# Nanobody recognition of a Bartonella helix-turn-helix protein

The target is a helix-turn-helix domain-containing protein from Bartonella.

Target sequence: MDRTKKIIGRRLTAQHLEYQKIAENVEYKPVSRNKLSKLAYRLSHIDLISGAESSVLSTLLEITPDKAFKKGGVPIIFKSNQDIGCMTRSPGRVSVLLSSLYDCGLIVIWDFGYFGRQHIDDNDRYTPSTRAIDLRLFIIRYYELKEKVDKKLKSVLS

Starting nanobody, numbered sequentially along the chain: QVQLVESGGSLVQPGGSLRLSCAASGRTSDVYLTGWFRQAPGKEREFVAAISWDGNVTNYADSAKGRFTLSRDNTKNTVYLQMNSLKPDDTAVYYCAAAPDILSLGKVNGYNYWGQGTQVTVSS

A model of the two together, with the target as the first chain:
């Protein structure tokens, strides 16, 4: 019986595995970083995510190269929790917020063994343990979530 | 709620083509994703393809890739499944289904609304 050792990454659920499949297999139209950033901000205004979660998601968008959001781009981030939190949040706090964004189906986290060719640099002879954060699920859901935000804001204002 | 009506199922020869239609009516703003599933006798209902109502997201099962194409007519609230190069293994009842979000993609239990199905038979 495969024992579940304490792994460096997250405890994966069946739901997380489904999100991984969507991120890898779904075809989608490109969405600009600016549009994604605006959506990330507005999601916190209608309480779909917290302000802290919105802030982390916005940071992920900011540190991702612009070409990753264009046709054929792969918006995968290899930066550590330390780098993401920088001077504002501890690595432990970042880990909690990333897990929450994953649980919400806004990102996918690959704890081991991911190799996205467009984001492999000269140092990408990294071990299979290099953690990656995948923004494809957020992009795939852009139009769905924008519609939900727009509807909720209309219902509040009316 | 949302009503879905499939049409276009027929008997065709191997290598032939069919176009299935799924017309939606009712409160269509409650759904975002339209999917096609199929069920052969004695088998479980399986995912074929899905498209978001705005056409920005599509997904195909491996068995459908390269042969089947989704499209939408926004003026008629209708999704089309163009099926080319049909094989006897494609014989099934094809169901149209609708879901409120993309996270339901490929999962039968995530679709809230279903049509009654249309029979496709590929036989010489």
């Amino acid at each position: 019986m495969d024992r579940t050792k304490k792994i460096i990454g997250r405890r994966l659920t069946a739901q997380h595995l489904e999100y991984q499949k969507i991120a890898e297999n779904v075809e989608y139209k490109p969405v600009s970083r600016n549009k994604l950033s605006k959506l990330a901000y507005r999601l916190s205004h209608i309480d779909l995510i917290s302000g802290a979660e919105s802030s982390v998601l916005s940071t992920l968008l900011e540190i991702t190269p612009d070409k990753a959001f264009k046709k054929g781009g792969v918006p995968i981030i290899f930066k550590s929790n330390q780098d993401i939190g920088c001077m504002t949040r501890s690595p432990g706090r970042v880990s909690v917020l990333l897990s929450s964004l994953y649980d919400c189906g806004l990102i996918v986290i690959w704890d081991f063994g991911y190799f996205g060719r467009q984001h492999i640099d000269d140092n990408d002879r990294y071990t299979p343990s290099t953690r990656a954060i995948d923004l494809r699920l957020f992009i795939i859901r852009y139009y769905e979530l924008k519609e939900k935000v727009d509807k909720k804001l209309k219902s509040v204002l009316s | 709620q949302v009503q879905l009506v499939e049409s276009g199922g027929s008997l065709v020869q191997p290598g032939g083509s069919l176009r299935l239609s799924c017309a939606a009516s009712g409160r269509t703003s409650d759904v975002y994703l339209t999917g096609w599933f199929r069920q052969a006798p004695g088998k479980e209902r399986e995912f074929v393809a899905a498209i978001s109502w705005d056409g920005n997201v599509t997904n195909y099962a491996d068995s459908a890739k390269g042969r089947f194409t989704l499209s939408r007519d926004n003026t008629k609230n209708t999704v089309y499944l163009q099926m080319n190069s049909l094989k006897p293994d494609d014989t099934a009842v094809y169901y149209c289904a609708a879901a409120p979000d993309i996270l339901s993609l490929g999962k039968v239990n995530g679709y809230n609304y279903w049509g009654q199905g249309t029979q496709v038979t590929v036989s010489s």

All structures and shifts in binding described here are computed predictions, and none has been checked by experiment.

## 1. W53R

Trp53, in the binder's CDR2, has no stable contact with the target. Its change to arginine is predicted to be neutral, so the starting design remains the template. Arg53 forms a salt bridge with target Glu147, but the cost of stripping water from both charges may cancel their attraction.

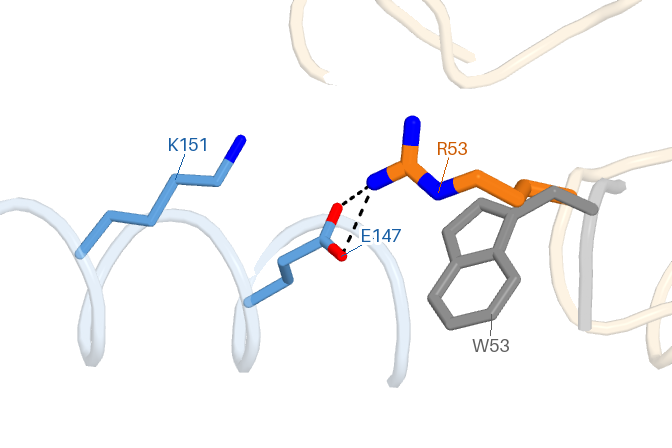
W53R near target Glu147 and Lys151, with the old side chain gray, the new one orange and target residues blue. Here and below, any dashes link polar atoms that lie close in one sampled model; the text counts only contacts that most of the models share.

## 2. N56G+G106Y

In CDR2, Asn56 hydrogen-bonds to target Lys29 and rests against Tyr143; in CDR3, Gly106 makes no lasting contact. Predicted affinity increases, and this variant becomes the template.

Tyr106 lies against target Glu18, Lys21 and Ile22, and both it and binder Leu105 gain backbone hydrogen bonds to Glu18. Gly56 only grazes the target, while binder Leu103 loses touch with target Gly105 and Leu137. A broad ring covering the helix plausibly outweighs these losses, though the two changes are not tested separately.

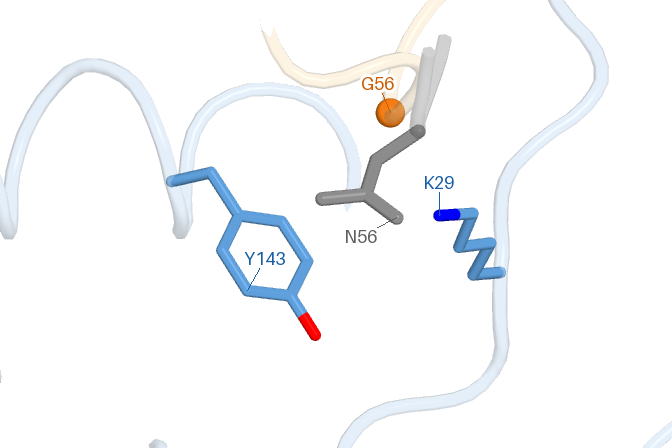
N56G beside target Lys29 and Tyr143.

## 3. N59V+Y106G

Asn59 in CDR2 hydrogen-bonds to the backbone of target Asn25 and touches Val26, while binder Tyr106 covers target Glu18, Lys21 and Ile22. The pair is predicted to be very harmful and is dropped.

Val59 retains only the Val26 contact, Gly106 holds nothing steadily, and binder Leu105 loses its links to target Glu18 and Ile22. Losing the ring, the Asn59 hydrogen bond or both could be responsible.

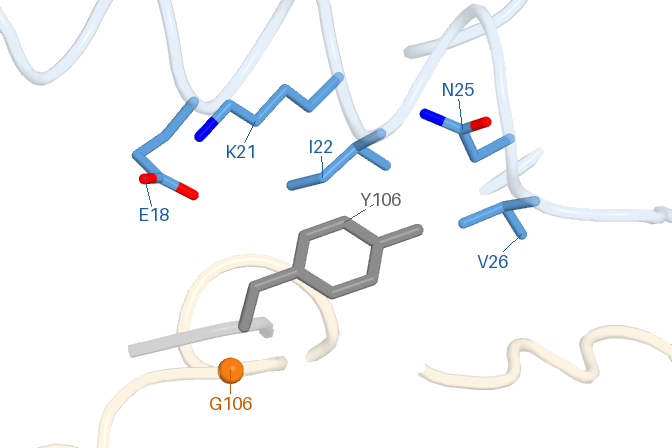
Y106G with target Glu18, Lys21 and Ile22.

## 4. S104Y+Y106Q

Within CDR3, Ser104 just brushes target Glu18, and Tyr106 lies along the same helix. Predicted affinity decreases sharply, and the template stands. No reliable bound arrangement emerges, so contacts cannot tell whether added bulk at 104 or the lost ring at 106 matters more.

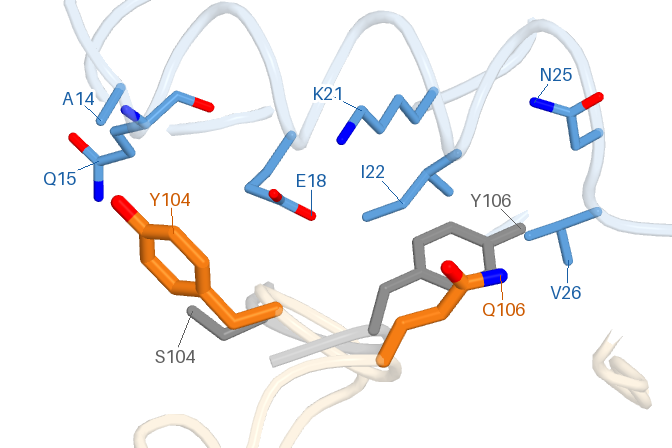
S104Y+Y106Q near target Gln15, Glu18, Lys21 and Ile22.

## 5. Y106M

Binder Tyr106, which spans target Glu18, Lys21 and Ile22, now changes alone. Methionine is predicted to be strongly deleterious, and tyrosine stays.

Of those partners, Met106 keeps only Lys21. Binder Asn59 and Leu105 also lose hydrogen bonds, and new contacts by binder Tyr32, Val57 and Thr58 do not compensate. Hydrophobicity alone seems insufficient here: a flexible chain probably cannot cover the helix as a flat, rigid ring does.

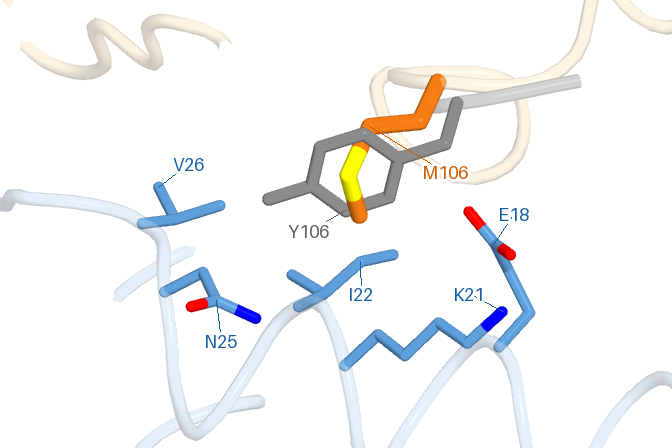
Y106M against target Glu18, Lys21 and Ile22.

## 6. G55D+L103F

Gly55 in CDR2 skims target Lys29, and Leu103 in CDR3 nestles against target Tyr19 and Arg141. Together the changes are predicted to be very harmful, and neither is kept. The binder's placement becomes uncertain. Phenylalanine may be too large for the leucine site, or aspartate may strain a turn suited to glycine.

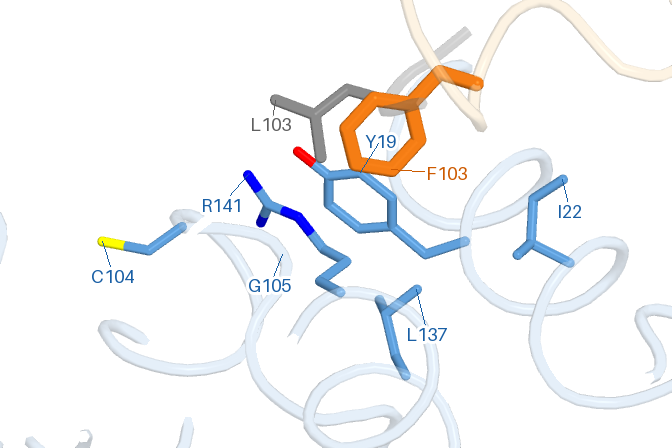
L103F among target Tyr19, Ile22, Leu137 and Arg141.

## 7. I102G+L103I

Ile102 in CDR3 contacts target Ile140 and Arg141, while its neighbor Leu103 meets target Tyr19 and Arg141. A large decrease in predicted affinity leaves the template in place. The modelled complex is too uncertain to interpret, but glycine removes a nonpolar side chain and isoleucine moves a branch toward the backbone; either could spoil the fit.

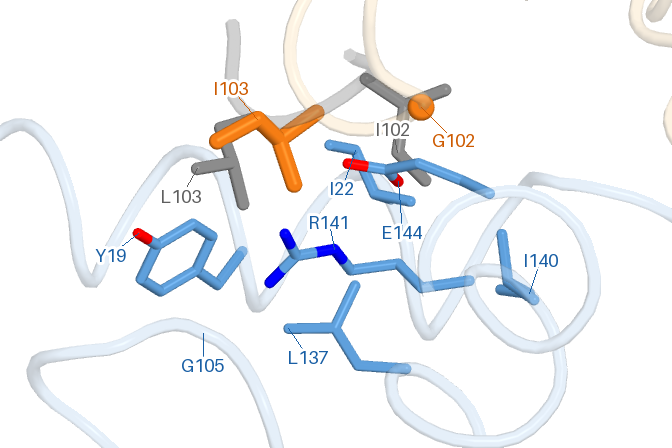
I102G+L103I with target Tyr19, Ile140 and Arg141.

## 8. N59D+I102V

Binder Asn59 engages target Asn25 and Val26, and binder Ile102 leans on target Ile140 and Arg141. This variant is predicted to be harmless but no better, so it is not adopted.

Asp59 touches both partners without the hydrogen bond. Val102 keeps Ile140, loses Arg141 and gains a backbone hydrogen bond to target Glu144. Elsewhere, CDR2 gains backbone hydrogen bonds to target Lys29, while CDR3 loses those to Glu18 and a contact with Ile22. Gains and losses appear to balance.

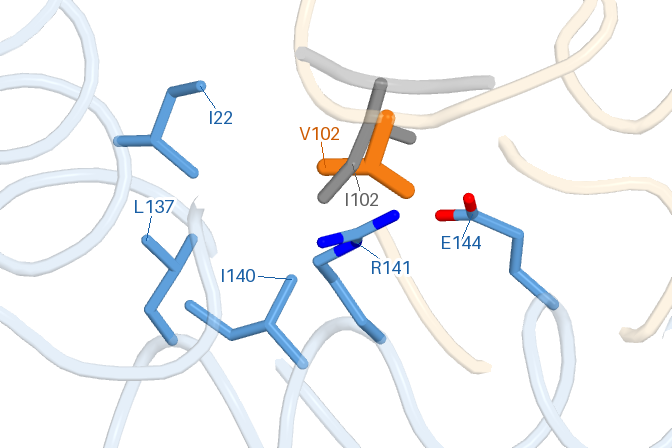
I102V beside target Ile140, Arg141 and Glu144.

## 9. L103N+S104P

Binder Leu103 sits against target Tyr19 and Arg141, and binder Ser104 scarcely reaches target Glu18. The combination is predicted to be highly deleterious and is discarded. No dependable structure results. Asparagine may be too polar for the leucine site, and proline may force an unsuitable bend on the loop.

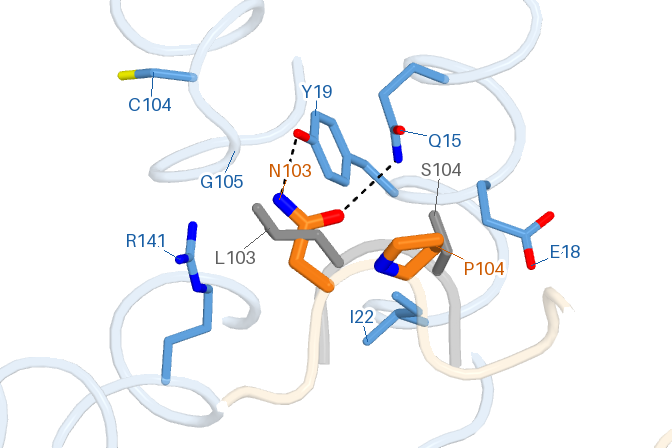
L103N+S104P near target Glu18, Tyr19 and Arg141.

## 10. Y106I+K107S

CDR3 residues Tyr106 and Lys107 both contact target Glu18, with the tyrosine extending to Lys21 and Ile22. Predicted affinity decreases greatly, and the template is retained. The new contacts cannot be assigned with confidence. Loss of the ring would fit the other replacements of Tyr106, although removing a positive charge near Glu18 may also contribute.

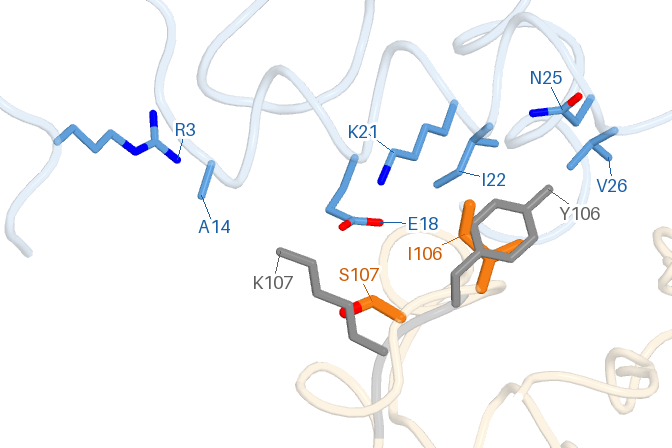
Y106I+K107S with target Glu18, Lys21 and Ile22.

## 11. I102L

Binder Ile102, resting on target Ile140 and Arg141, changes to its isomer. The change is predicted to be neutral, and the template keeps isoleucine. Leu102 preserves both contacts and adds a backbone hydrogen bond to target Glu144. Along with the valine variant, this suggests that the site accepts aliphatic side chains of several shapes.

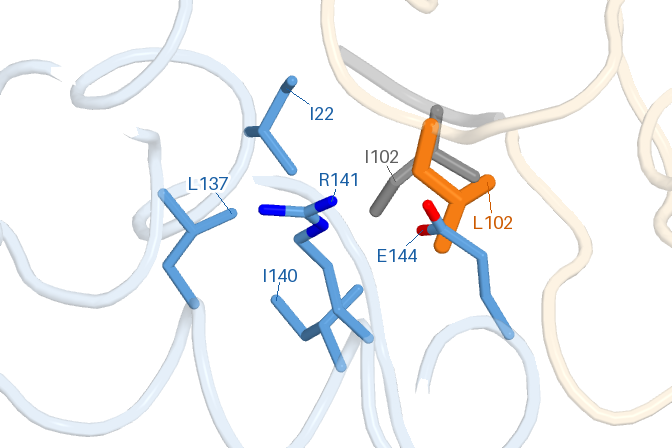
I102L against target Ile140, Arg141 and Glu144.

## 12. L103D

Aspartate replaces binder Leu103, the partner of target Tyr19 and Arg141. It is predicted to be very harmful and is not carried forward.

Asp103 makes a salt bridge with Arg141 and a backbone hydrogen bond to target Gln15, but the leucine's packing is gone. The new bonds probably cannot repay both that loss and the cost of partly burying a charge. An arginine can serve as a packing surface, so it need not call for an acidic partner.

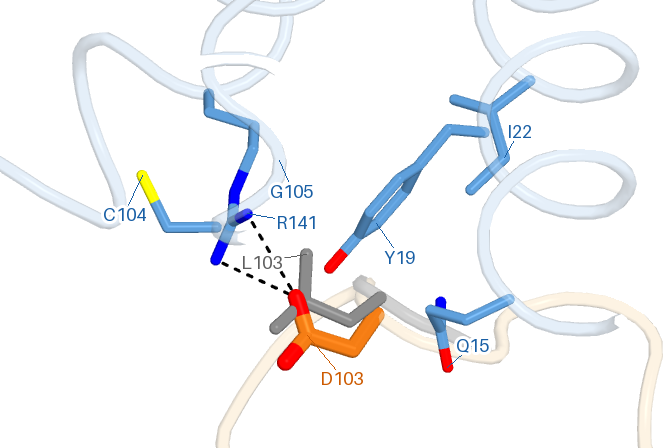
L103D among target Gln15, Tyr19 and Arg141.

## 13. I102R

Binder Ile102, in contact with target Ile140 and Arg141, becomes arginine. Predicted affinity decreases steeply, so isoleucine remains. There is no trustworthy bound geometry to inspect, but a long cation is likely ill suited to a nonpolar contact beside the positive Arg141.

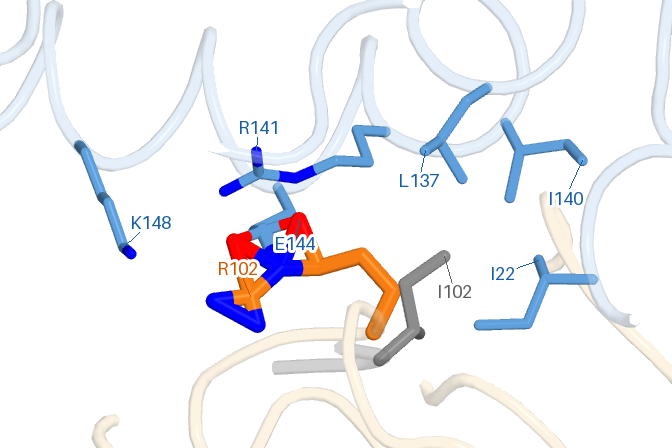
I102R near target Ile140, Arg141 and Glu144.

## 14. L33F+G110S

Neither Leu33 in CDR1 nor Gly110 in CDR3 touches the target consistently. Changing both is predicted to be strongly deleterious, and the template is unchanged.

The new residues also make no stable contact. Binder Leu105 loses its hydrogen bond to target Glu18, yet other interactions appear, including a salt bridge from binder Asp101 to target Lys148. The contacts do not explain so large an effect; altered support for the loops is one possibility.

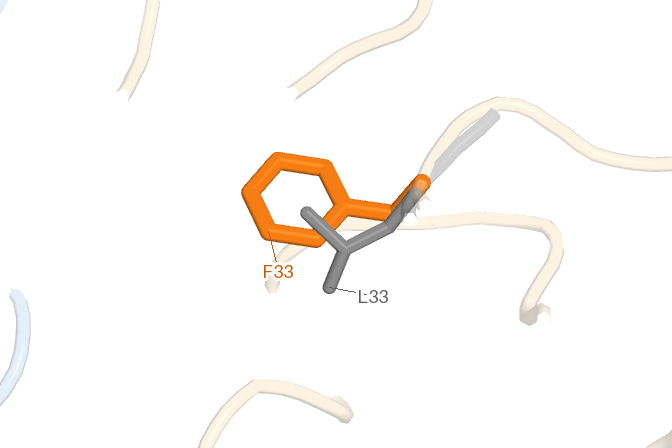
L33F, with no target residue close enough to be drawn.

## 15. S104G

Binder Ser104 makes only glancing contact with target Glu18. Glycine here is predicted to be beneficial, and the variant becomes the template, now carrying N56G+S104G+G106Y.

Gly104 is just as peripheral, but binder Trp53 gains a hydrogen bond to target Glu147. The benefit is probably indirect, with glycine's backbone freedom perhaps letting the binder settle more favorably.

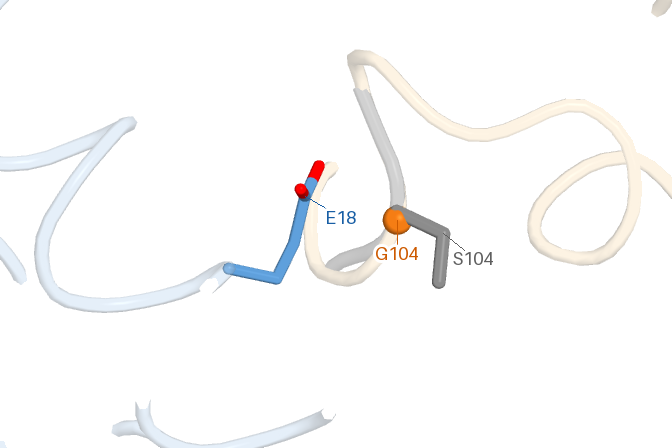
S104G beside target Glu18.

## 16. G56S+D101Y

Binder Gly56 lightly touches target Glu27, and Asp101 in CDR3 presses against target Glu144 despite their shared negative charge. The variant is predicted to be very harmful and is set aside.

Ser56 engages target Lys29 and Tyr143, and Tyr101 lies on target Glu144 and Lys148. Amid other gains, binder Trp53 and Ile102 lose packing against target Glu147 and Arg141, respectively, and binder Leu105 loses its hydrogen bond to target Glu18. The larger residues may shift the binder away from interactions worth more than relief of the repulsion.

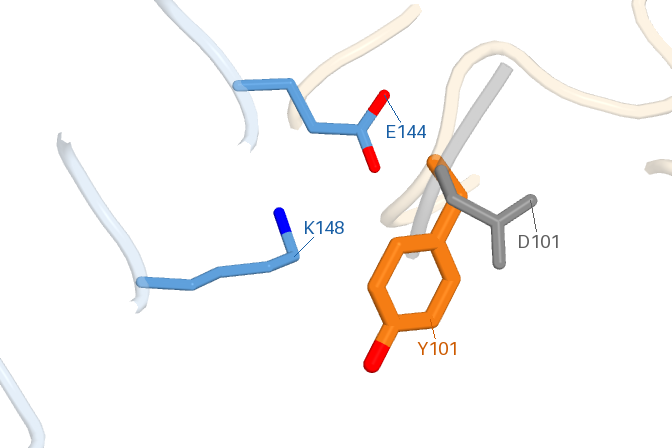
D101Y with target Glu144 and Lys148.

## 17. D54E+I102S

Asp54 in CDR2 grazes target Tyr143. Binder Ile102 contacts target Ile140 and Arg141 and has a backbone hydrogen bond to Glu144. Predicted affinity decreases, and the template stays.

Ser102 adds another hydrogen bond to Glu144 but gives up the nonpolar packing. Glu54 brings a negative charge near target Glu147, from which binder Trp53 disengages. Either change could account for the decline.

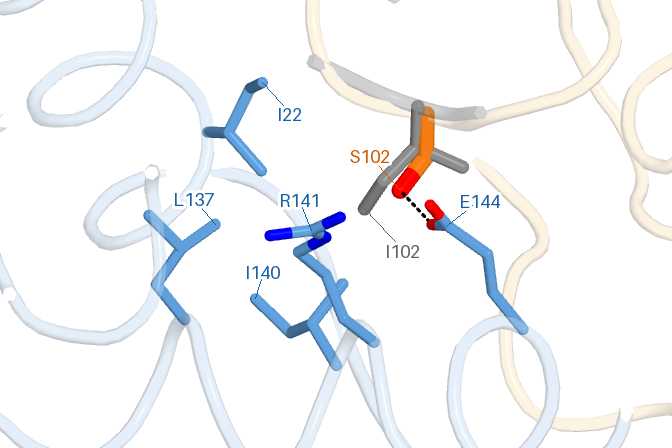
I102S near target Ile140, Arg141 and Glu144.

## The resulting design and what the target favors

The best design is variant 15, carrying N56G+S104G+G106Y. Its predicted affinity is much higher than that of the starting nanobody, and its interface is modelled with confidence.

Final sequence: QVQLVESGGSLVQPGGSLRLSCAASGRTSDVYLTGWFRQAPGKEREFVAAISWDGGVTNYADSAKGRFTLSRDNTKNTVYLQMNSLKPDDTAVYYCAAAPDILGLYKVNGYNYWGQGTQVTVSS

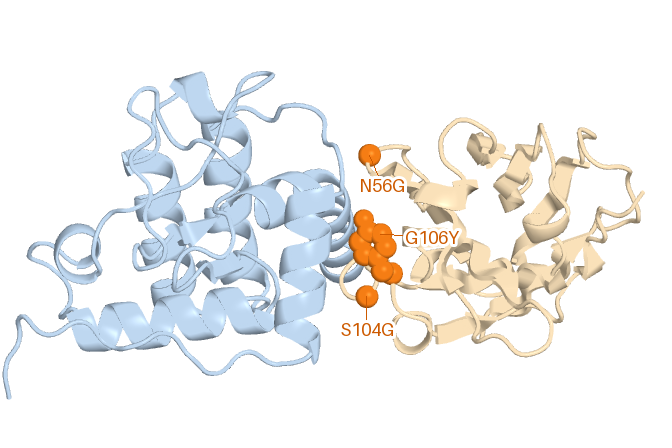
The whole final complex, with the target pale blue, the binder pale orange and side chains that differ from the start as orange spheres.

The predictions favor an interface carried by CDR3. Binder position 102 suits an aliphatic residue, such as isoleucine or leucine, against target Ile140 and Arg141. Position 103 favors leucine against target Tyr19 and Arg141, and position 104 favors glycine. Position 106 favors tyrosine across target Glu18, Lys21 and Ile22, with binder Leu105 and Lys107 on the same helix. Around this core, binder Ser29, Tyr32 and Trp53 meet target Lys151, Glu144 and Glu147, respectively, and binder Asn59 holds target Asn25 and Val26. Glycine at binder position 56 is compatible, though its own contribution is unresolved.

The predictions disfavor arginine at 102, aspartate at 103 and loss of the ring at 106. More broadly, they argue against trading nonpolar packing for a salt bridge or hydrogen bond, and against assuming that residues outside the contact surface can be changed freely.